# Notebook: a nanobody on the Glu82–Asp94 face of a DUF1805 domain

## The starting design and how it sits

The target is a DUF1805 domain-containing protein, possibly one domain of a longer chain. The binder is a nanobody, and both chains are numbered sequentially as shown, not by an antibody scheme.

Target sequence: MIEMKPLMLDGHQVTAISVQLPKTSLLMVTTEKGYIMCGALDVGLLNERLASRGIIAGRALGVRTIDQLLEAPLESVTFAAEEMGIVPGMRGKDAILAML

Starting binder sequence: QVQLVESGGGSAQPGGSLRLSCAVSGSTSEIVIMGWFRQAPGKQRELVARIATSSGRINYADSVKGRFTISRDNGWNTVYLQSNSLKPEDSAVYYCNVKVYDPRERRTYDYWGQGTQVTVSS

Folding the sequences together gives this model.
């Protein structure tokens, strides 16, 4: 099952996406500029082989809901996110707001 | 609260050098970015260089790459901009900037210095 819905954060509309797969869930909150995601995101790939794309993203581990993703500290972030002041340890919601 | 004091601005000849400094004081433990911006009359403020404090990664504007060098002291209390091979188009007010993430307020903040003038004669 795929669920996509609008989410309001401090007056800004962003998109929450949940995908139920066999034995796992994919969770994402996305904006026009970047996104945060559950542990399935390969931040290393984005920083190495895809570095020239300038992708603004971060991941949080051990999250099972969108609310958990928004409240969890990011385990890692892309170099482009770091350039905006988005760092490991920042809560997911705070990182999304810093992207806008 | 963070306070920023720039110094080292002034006049230079084309091809000359200036070293800008920014003293950072106050609650500095939450700083995530230190950098320099500049603004020429009639133009928008533009990035010159920045350092991410978590990784030490540095980014330069294309217009200054190879000529300017950003650096800092070990305690992140001072950030420097060594500006070499100066051109008249480098004339601007240079601003120190820091970005802070406050985990208790769960917000990012930008703090700016008052600016220091750099003038390169044409």
């Amino acid at each position: 099952m795929i669920e996509m819905k609008p989410l309001m954060l401090d007056g800004h509309q962003v998109t929450a996406i949940s995908v139920q797969l066999p034995k796992t869930s994919l969770l994402m909150v996305t904006t026009e500029k970047g996104y945060i995601m559950c542990g399935a995101l390969d931040v290393g790939l984005l920083n190495e082989r895809l570095a020239s794309r300038g992708i603004i993203a971060g991941r949080a581990l051990g999250v099972r809901t969108i609310d958990q993703l928004l409240e969890a500290p990011l385990e890692s972030v892309t170099f482009a996110a770091e350039e905006m002041g988005i760092v490991p340890g920042m809560r997911g919601k705070d990182a999304i707001l810093a992207m806008l | 609260q963070v306070q920023l004091v720039e110094s080292g601005g002034g006049s230079a000849q084309p091809g000359g050098s200036l070293r800008l400094s920014c003293a950072v004081s106050g609650s500095t433990s939450e700083i995530v970015i230190m950098g320099w911006f500049r603004q020429a009359p009639g133009k928008q403020r533009e990035l010159v260089a920045r350092i991410a404090t978590s990784s030490g990664r540095i980014n330069y504007a294309d217009s200054v790459k190879g000529r300017f060098t950003i650096s800092r002291d070990n305690g992140w209390n001072t950030v420097y901009l060594q500006s070499n091979s100066l051109k008249p188009e480098d004339s601007a007010v240079y601003y120190c900037n820091v970005k802070v993430y406050d985990p208790r307020e769960r917000r990012t903040y930008d703090y700016w210095g008052q600016g220091t003038q750099v003038t390169v004669s044409s």

The nanobody covers the end of a target helix (Phe79, Glu82, Glu83, Met84), the loop that follows (Gly85 to Arg91), and Asp94 on the next helix. In CDR1, Val32 and Ile33 lie against Gly85, with Val87 and Glu83 beside them. In CDR2, Ser54, Ser55 and Arg57 engage Glu82, while Arg50 and Asn59 hydrogen-bond to Glu83. In CDR3, Tyr101 and Arg106 reach Asp94. The site is acidic at both ends, with a more hydrophobic loop between.

Structures and outcomes here are computed, not measured: each replacement's effect is read from how a structure prediction model scores the interface. Each trial is compared with the baseline, the best design so far.

## CDR3 and the CDR2 serines

Trial 1 makes one replacement, Lys99→Ile. In the baseline, binder Lys99 rests on target Met84. Predicted binding is unchanged, and Lys99 stays. Ile99 only grazes Met84, while Arg50 now leans on Glu83. The lysine's charge has no acidic partner here, which may be why losing it costs nothing.

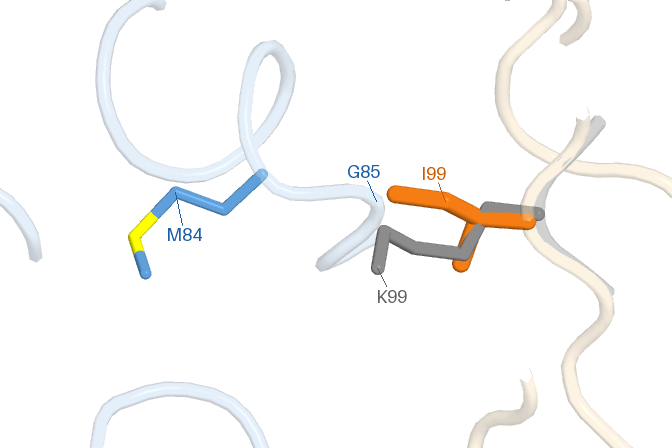
Close-up of Lys99→Ile with target Met84 and Gly85; the old side chain is gray, the new one orange and the target blue. These views use one predicted model apiece and draw its polar contacts as dashes; the description keeps to bonds found in a majority of the models.

Trial 2 combines Ser55→Met, Lys99→Asn and Arg107→Trp. Ser55 hydrogen-bonds to target Glu82, Lys99 contacts Met84, and Arg107 skims Asp10. The trio is predicted to diminish binding severely, so the baseline stands. The model offers no reliable placement, so no new contacts can be read. Methionine cannot replace the serine's hydrogen bond, a plausible factor, but the three changes are not separated.

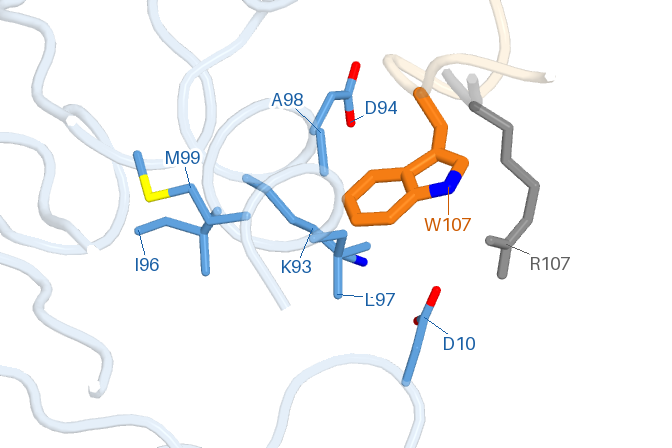
Close-up of Arg107→Trp, laid onto the earlier design's pose, with target Asp10, Lys93, Asp94, Ile96, Leu97, Ala98 and Met99.

Trial 3 combines Ser55→Thr, Tyr101→Phe and Arg106→Tyr. Ser55 bonds to Glu82; Tyr101 packs on Met90 and Asp94 and hydrogen-bonds to Asp94; Arg106 forms salt bridges with Glu71 and Asp94 and also covers Arg91. The variant greatly underperforms the baseline in silico and is dropped. Its pose is too uncertain to interpret. Two of the changes remove polar or charged groups that face Asp94, which may contribute.

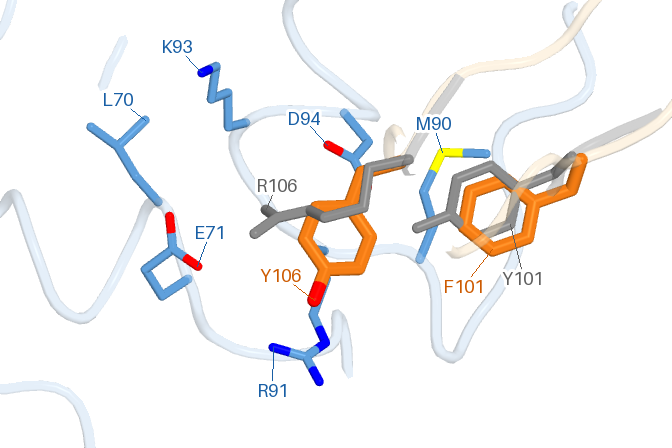
Close-up of Arg106→Tyr and Tyr101→Phe, laid onto the earlier design's pose, with target Leu70, Glu71, Met90, Arg91, Lys93 and Asp94.

Trial 4 is a single replacement, Ser54→Asn, at a CDR2 residue that hydrogen-bonds to target Glu82. It is predicted to be strongly deleterious, and Ser54 is kept. The model no longer settles on a dependable interface. Asparagine is also polar, so its greater bulk is the likelier problem, though no contacts confirm this.

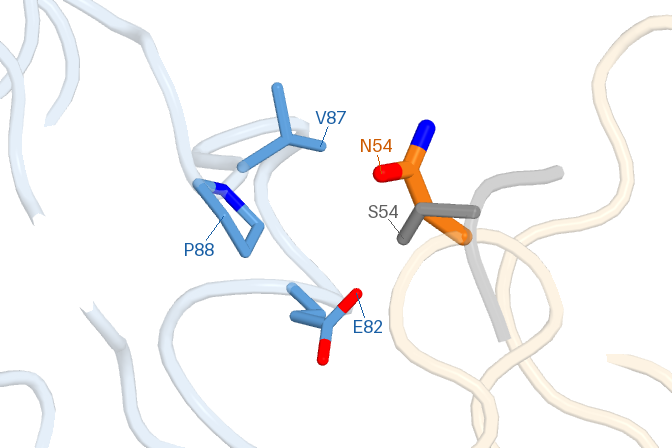
Close-up of Ser54→Asn with target Glu82, Val87 and Pro88.

## CDR1 against the Gly85–Val87 loop

Trial 5 combines Val32→Tyr, Arg50→Tyr and Ser55→Ile. Val32 packs on target Gly85 and Val87, Arg50 hydrogen-bonds to the backbone of Glu83, and Ser55 bonds to Glu82. Predicted affinity is far lower, and none of the three is carried forward. No firm pose emerges. The set adds bulk at 32 and removes a positive charge near the acidic helix; either could matter.

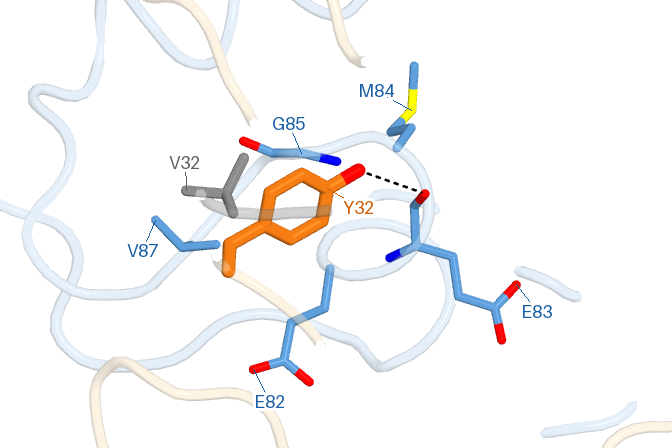
Close-up of Val32→Tyr with target Glu82, Glu83, Met84, Gly85 and Val87.

Trial 6 changes position 32 alone, Val32→His, where the valine sits against Gly85 and Val87. Predicted binding is sharply reduced, and Val32 remains. Again the model does not commit to an arrangement. Histidine is larger and more polar than valine, and either property may suit this loop poorly.

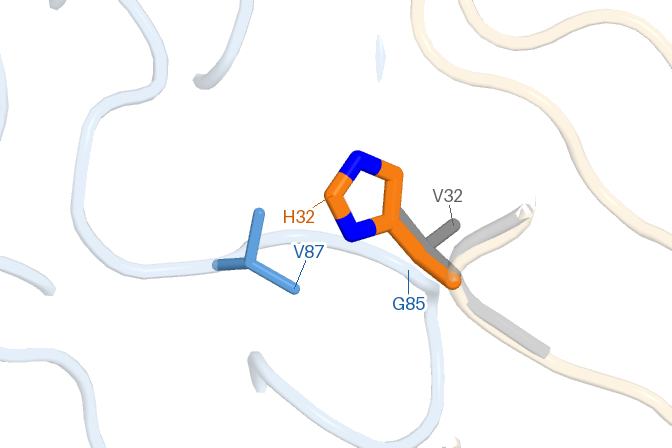
Close-up of Val32→His, laid onto the earlier design's pose, with target Gly85 and Val87.

Trial 7 replaces the neighbor, Ile33→Val. Ile33 packs on target Glu83 and Gly85. This small trim is predicted to diminish binding greatly, so Ile33 stays. Here the pose can be read, and it has shifted: Val33 keeps Glu83 but loses Gly85, Arg57 swaps its salt bridge from Glu82 to Glu83, and Tyr101 gains Val87 but loses its hydrogen bond to Asp94. The shorter side chain probably fills the space less well.

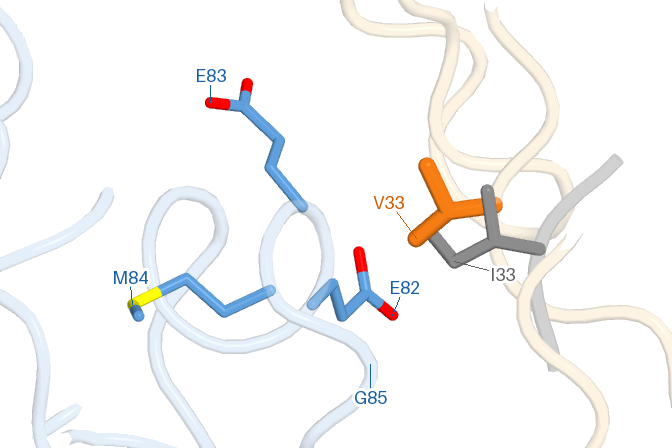
Close-up of Ile33→Val with target Glu82, Glu83, Met84 and Gly85.

## Tyr101, CDR1 and the middle of CDR2

Trial 8 is Tyr101→Trp. Tyr101 packs on target Met90 and Asp94 and hydrogen-bonds to Asp94. The variant falls far behind the baseline in silico, and the tyrosine is retained. The modelled interface is not trustworthy enough to show what Trp101 touches. Tryptophan is aromatic too, but it is larger and has no hydroxyl, so aromaticity alone seems not to be enough.

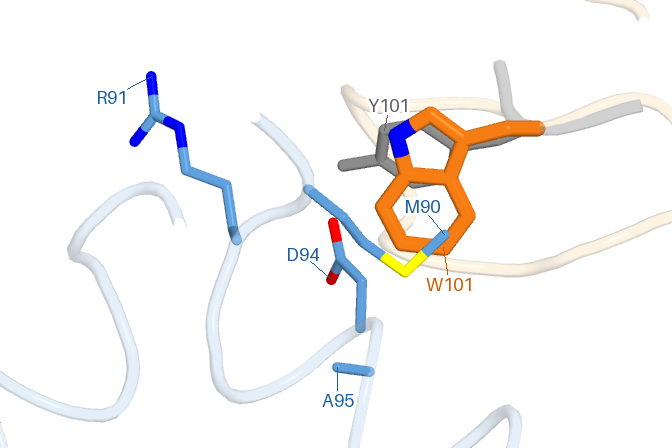
Close-up of Tyr101→Trp, laid onto the earlier design's pose, with target Met90, Arg91, Asp94 and Ala95.

Trial 9 combines Glu30→Ile, Ile31→Tyr and Ala52→Phe. Glu30 and Ile31 have no steady target contact; Ala52 packs on Glu82. Together they are predicted to boost binding, and all three enter the baseline. Ile30 now packs on Val87 and Gly89, Tyr31 just reaches Val87, and Phe52 covers both Glu82 and Glu83. Ser54 gains Pro88, and Ser55 gains Phe79 and a backbone hydrogen bond to Glu82. Ile33 loses its packing and Arg50 its hydrogen bond. Added hydrophobic surface probably outweighs those losses, but the trial does not apportion credit.

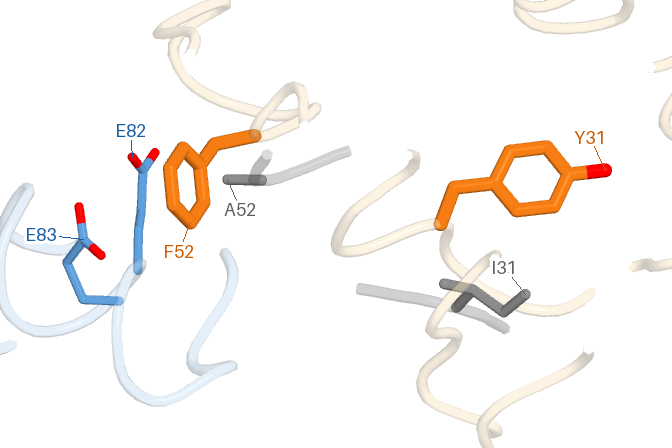
Close-up of Ala52→Phe and Ile31→Tyr with target Glu82 and Glu83.

Trial 10 combines Ile30→Gln, Arg57→Thr and Tyr101→Phe. In the new baseline, Ile30 packs on Val87 and Gly89. Arg57 packs on Phe79, hydrogen-bonds to its backbone, and forms salt bridges with Glu82 and Glu83. Tyr101 packs on Met90 and Asp94 and hydrogen-bonds to Asp94 and the backbone of Arg91. The combination is predicted to be highly deleterious and is set aside. No pose is clear enough to describe. Losing the arginine's charge beside two glutamates is one likely contributor among three changes.

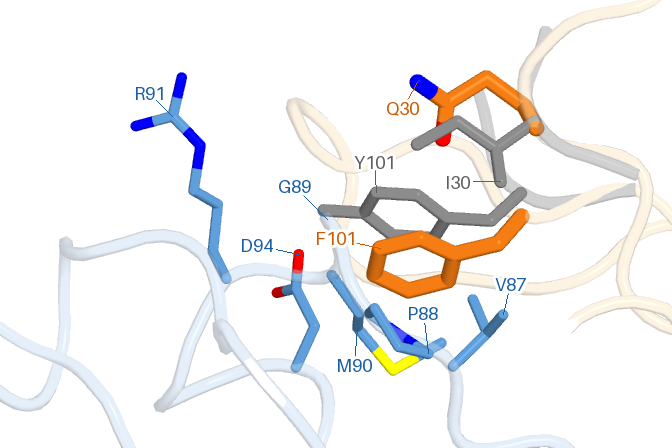
Close-up of Tyr101→Phe and Ile30→Gln, laid onto the earlier design's pose, with target Val87, Pro88, Gly89, Met90, Arg91 and Asp94.

Trial 11 changes only Phe52→Gly, at the residue lying over Glu82 and Glu83. Predicted affinity is much lower, and Phe52 is kept. Gly52 merely brushes Glu82, and Arg57 loses its salt bridge to that residue. Ile33 regains Glu83, and the backbones of Thr53 and Ser54 hydrogen-bond to Glu82, but these gains do not compensate. The missing aromatic bulk is the simplest explanation.

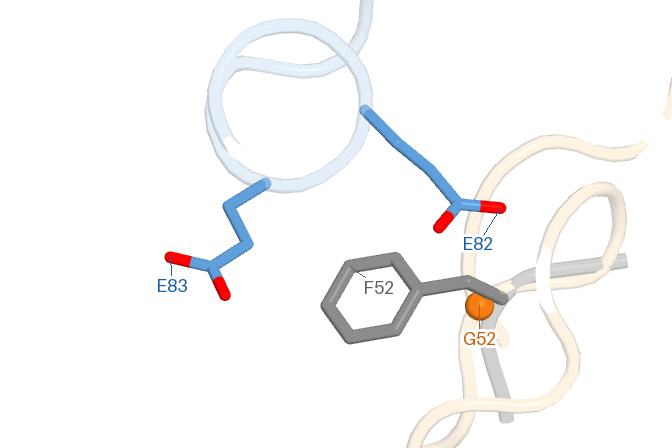
Close-up of Phe52→Gly with target Glu82 and Glu83.

Trial 12 combines Ile33→Lys, Arg57→Phe and Arg106→Thr. Ile33 now only skims Glu82, Arg57 holds Phe79, Glu82 and Glu83, and Arg106 bridges Glu71 and Asp94. The variant is predicted to bind far less well, and the baseline is unchanged. The model gives no secure view of the new side chains. Two arginines that pair with acidic residues are gone at once, a reasonable but unseparated cause.

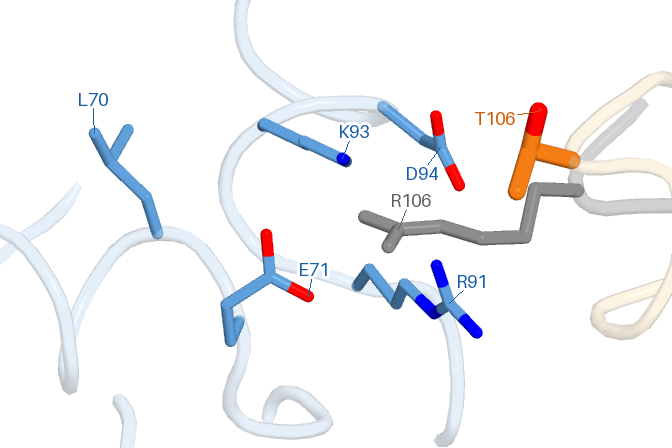
Close-up of Arg106→Thr with target Leu70, Glu71, Arg91, Lys93 and Asp94.

## Position 32 and the end of CDR3

Trial 13 returns to position 32 with Val32→Ala; the valine packs on Gly85 and Val87. The replacement outperforms the baseline in silico and is carried forward. Ala32 touches the same two residues, so the contacts themselves do not explain the gain. A smaller side chain may simply fit more easily.

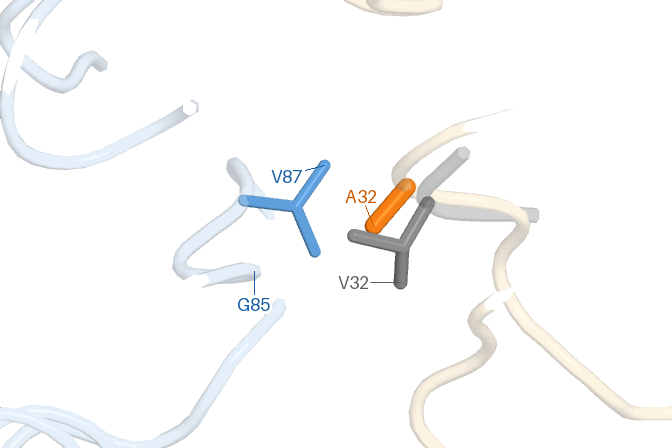
Close-up of Val32→Ala with target Gly85 and Val87.

Trial 14 combines Ser29→Val, Arg106→Gly and Thr108→Ile. Ser29 has no steady contact, Arg106 bridges Glu71 and Asp94 and packs on Arg91, and Thr108 brushes Met90. Predicted binding is improved, and all three join the baseline. Val29 still touches nothing steadily and Gly106 only skims Asp94, but Ile108 packs on Gly85, Ile86 and Met90. That hydrophobic contact probably helps offset the lost salt bridges, though the separate effects remain unknown.

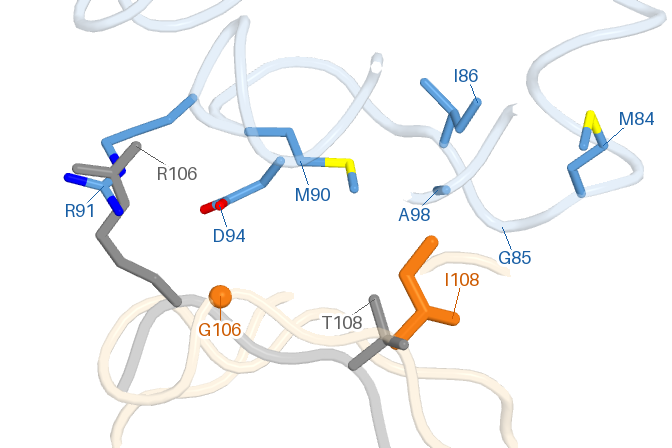
Close-up of Arg106→Gly and Thr108→Ile with target Met84, Gly85, Ile86, Met90, Arg91, Asp94 and Ala98.

## CDR2 and CDR3 in combination

Trial 15 combines Phe52→Leu, Ser55→Glu and Gly106→Thr. Phe52 covers Glu82 and Glu83; Ser55 packs on Phe79 and hydrogen-bonds to Glu82 through both side chain and backbone; Gly106 lies near Asp94. Binding is predicted to be drastically weakened, and all three changes are dropped. No dependable contacts can be listed. A negative charge placed near Glu82 should be repelled, which may be part of the cause.

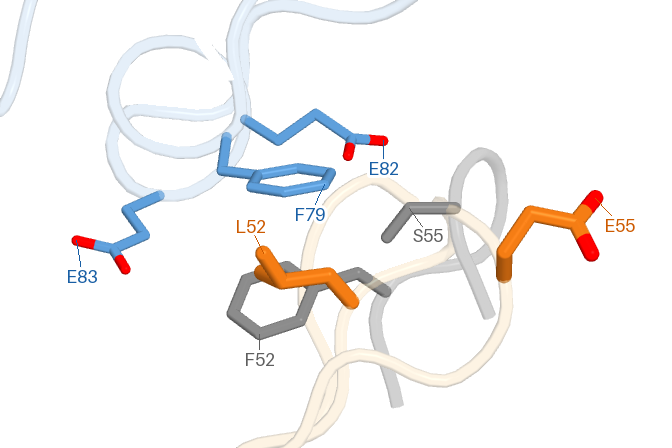
Close-up of Phe52→Leu and Ser55→Glu with target Phe79, Glu82 and Glu83.

Trial 16 combines Ser55→Asn, Arg57→Leu and Tyr101→Val. These residues hold Phe79 and Glu82, the Phe79–Glu83 stretch, and Met90 through Asp94, respectively. The set is predicted to be severely deleterious, so the baseline holds. The interface cannot be modelled with assurance. Leucine removes a charge and valine an aromatic ring with its hydroxyl, both likely to hurt.

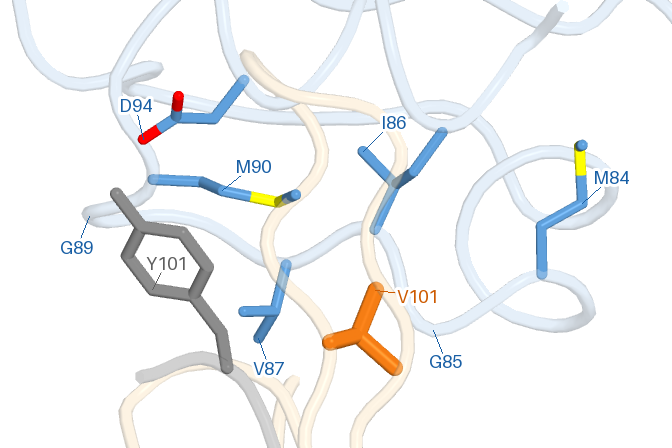
Close-up of Tyr101→Val, laid onto the earlier design's pose, with target Met84, Gly85, Ile86, Val87, Gly89, Met90 and Asp94.

Trial 17 combines Ser55→Met, Tyr101→Glu and Arg107→Asn. Ser55 and Tyr101 have the contacts just described; Arg107 has no steady one. Predicted affinity drops heavily, and nothing is carried forward. The new side chains have no credible placement. Glu101 would bring negative charge toward Asp94, a probable but not isolated penalty.

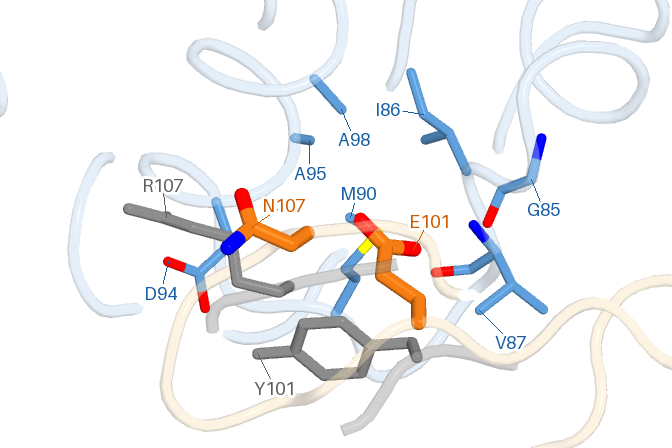
Close-up of Tyr101→Glu and Arg107→Asn, laid onto the earlier design's pose, with target Gly85, Ile86, Val87, Met90, Asp94, Ala95 and Ala98.

Trial 18 combines Ile33→Asn, Ser54→Met and Gly106→Tyr. Ile33 packs on Glu83, Ser54 on Pro88, and Gly106 skims Asp94. The variant underperforms the baseline in silico, plainly though not drastically, and is not kept. Met54 spreads over Val77, Phe79, Glu82 and Pro88, with a backbone hydrogen bond to Glu82, and Tyr106 packs on Arg91. But Asn33 has no steady contact, Arg57 loses its salt bridge to Glu82 and its hydrogen bond to the Phe79 backbone, and Lys99 leaves Gly85. The lost polar contacts near Glu82 may outweigh the added surface.

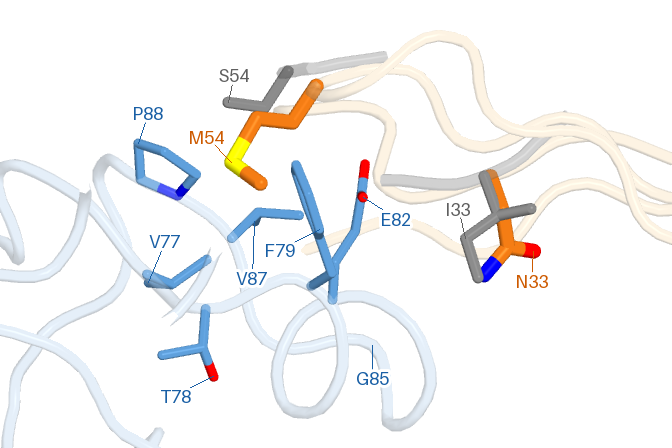
Close-up of Ser54→Met and Ile33→Asn with target Val77, Thr78, Phe79, Glu82, Gly85, Val87 and Pro88.

Trial 19 combines Phe52→Ser, Ser54→His and Tyr101→Lys. Phe52 covers Glu82 and Glu83, Ser54 packs on Pro88, and Tyr101 contacts Met90, Arg91 and Asp94. Predicted binding is profoundly reduced, and the baseline remains. No convincing pose supports a contact-by-contact account. Lys101 could in principle attract Asp94, but two aromatic side chains are lost, which may matter more.

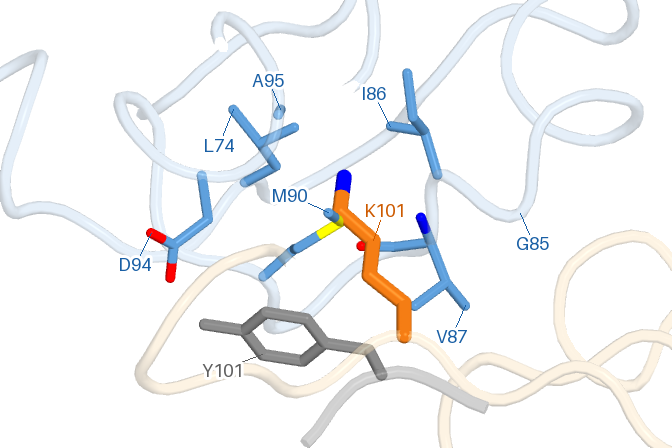
Close-up of Tyr101→Lys, laid onto the earlier design's pose, with target Leu74, Gly85, Ile86, Val87, Met90, Asp94 and Ala95.

## The final interface and what the target wants

The best design is the one from trial 14. It carries Ser29→Val, Glu30→Ile, Ile31→Tyr, Val32→Ala, Ala52→Phe, Arg106→Gly and Thr108→Ile, and its predicted binding is far better than the starting design's.

Final binder sequence: QVQLVESGGGSAQPGGSLRLSCAVSGSTVIYAIMGWFRQAPGKQRELVARIFTSSGRINYADSVKGRFTISRDNGWNTVYLQSNSLKPEDSAVYYCNVKVYDPREGRIYDYWGQGTQVTVSS

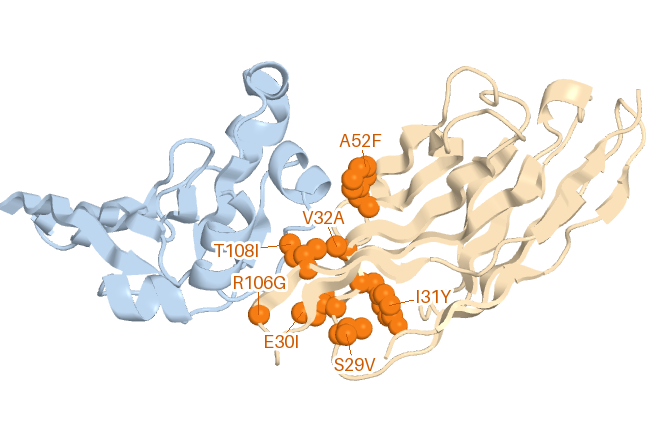
The whole final complex, with the target pale blue, the binder pale orange and the side chains that differ from the start shown as orange spheres.

The predictions favor a binder that meets the acidic helix end with both polarity and bulk. Phe52 over Glu82 and Glu83 has the clearest support, since glycine alone there is costly; leucine and serine also fail, but only in combinations. Arg57 is best kept as a positive charge near the same glutamates: threonine, phenylalanine and leucine all appear in losing sets, never alone. Ser54 and Ser55 favor staying small and polar. Asparagine at 54 fails by itself, while every change at 55 comes with others.

Against the Gly85–Val87 loop, position 32 favors a small side chain: alanine improves on valine, and histidine alone is strongly unfavorable. Position 33 favors isoleucine, since even valine costs much. Ile30 and Ile108 add hydrophobic contact along the loop, but each arrived with other changes.

At the Asp94 end, Tyr101 is best left alone. Tryptophan fails singly, and phenylalanine, valine, glutamate and lysine fail in company, which suggests that ring and hydroxyl both matter. Arg106 is a caution against judging by salt bridges alone, because the design improves in a set that gives them up. Lys99 tolerates isoleucine. The predictions advise against bulk at 32, added negative charge near Glu82 or Asp94, and trading Phe52 or Tyr101 for smaller side chains, with the combined trials leaving some of the blame unassigned.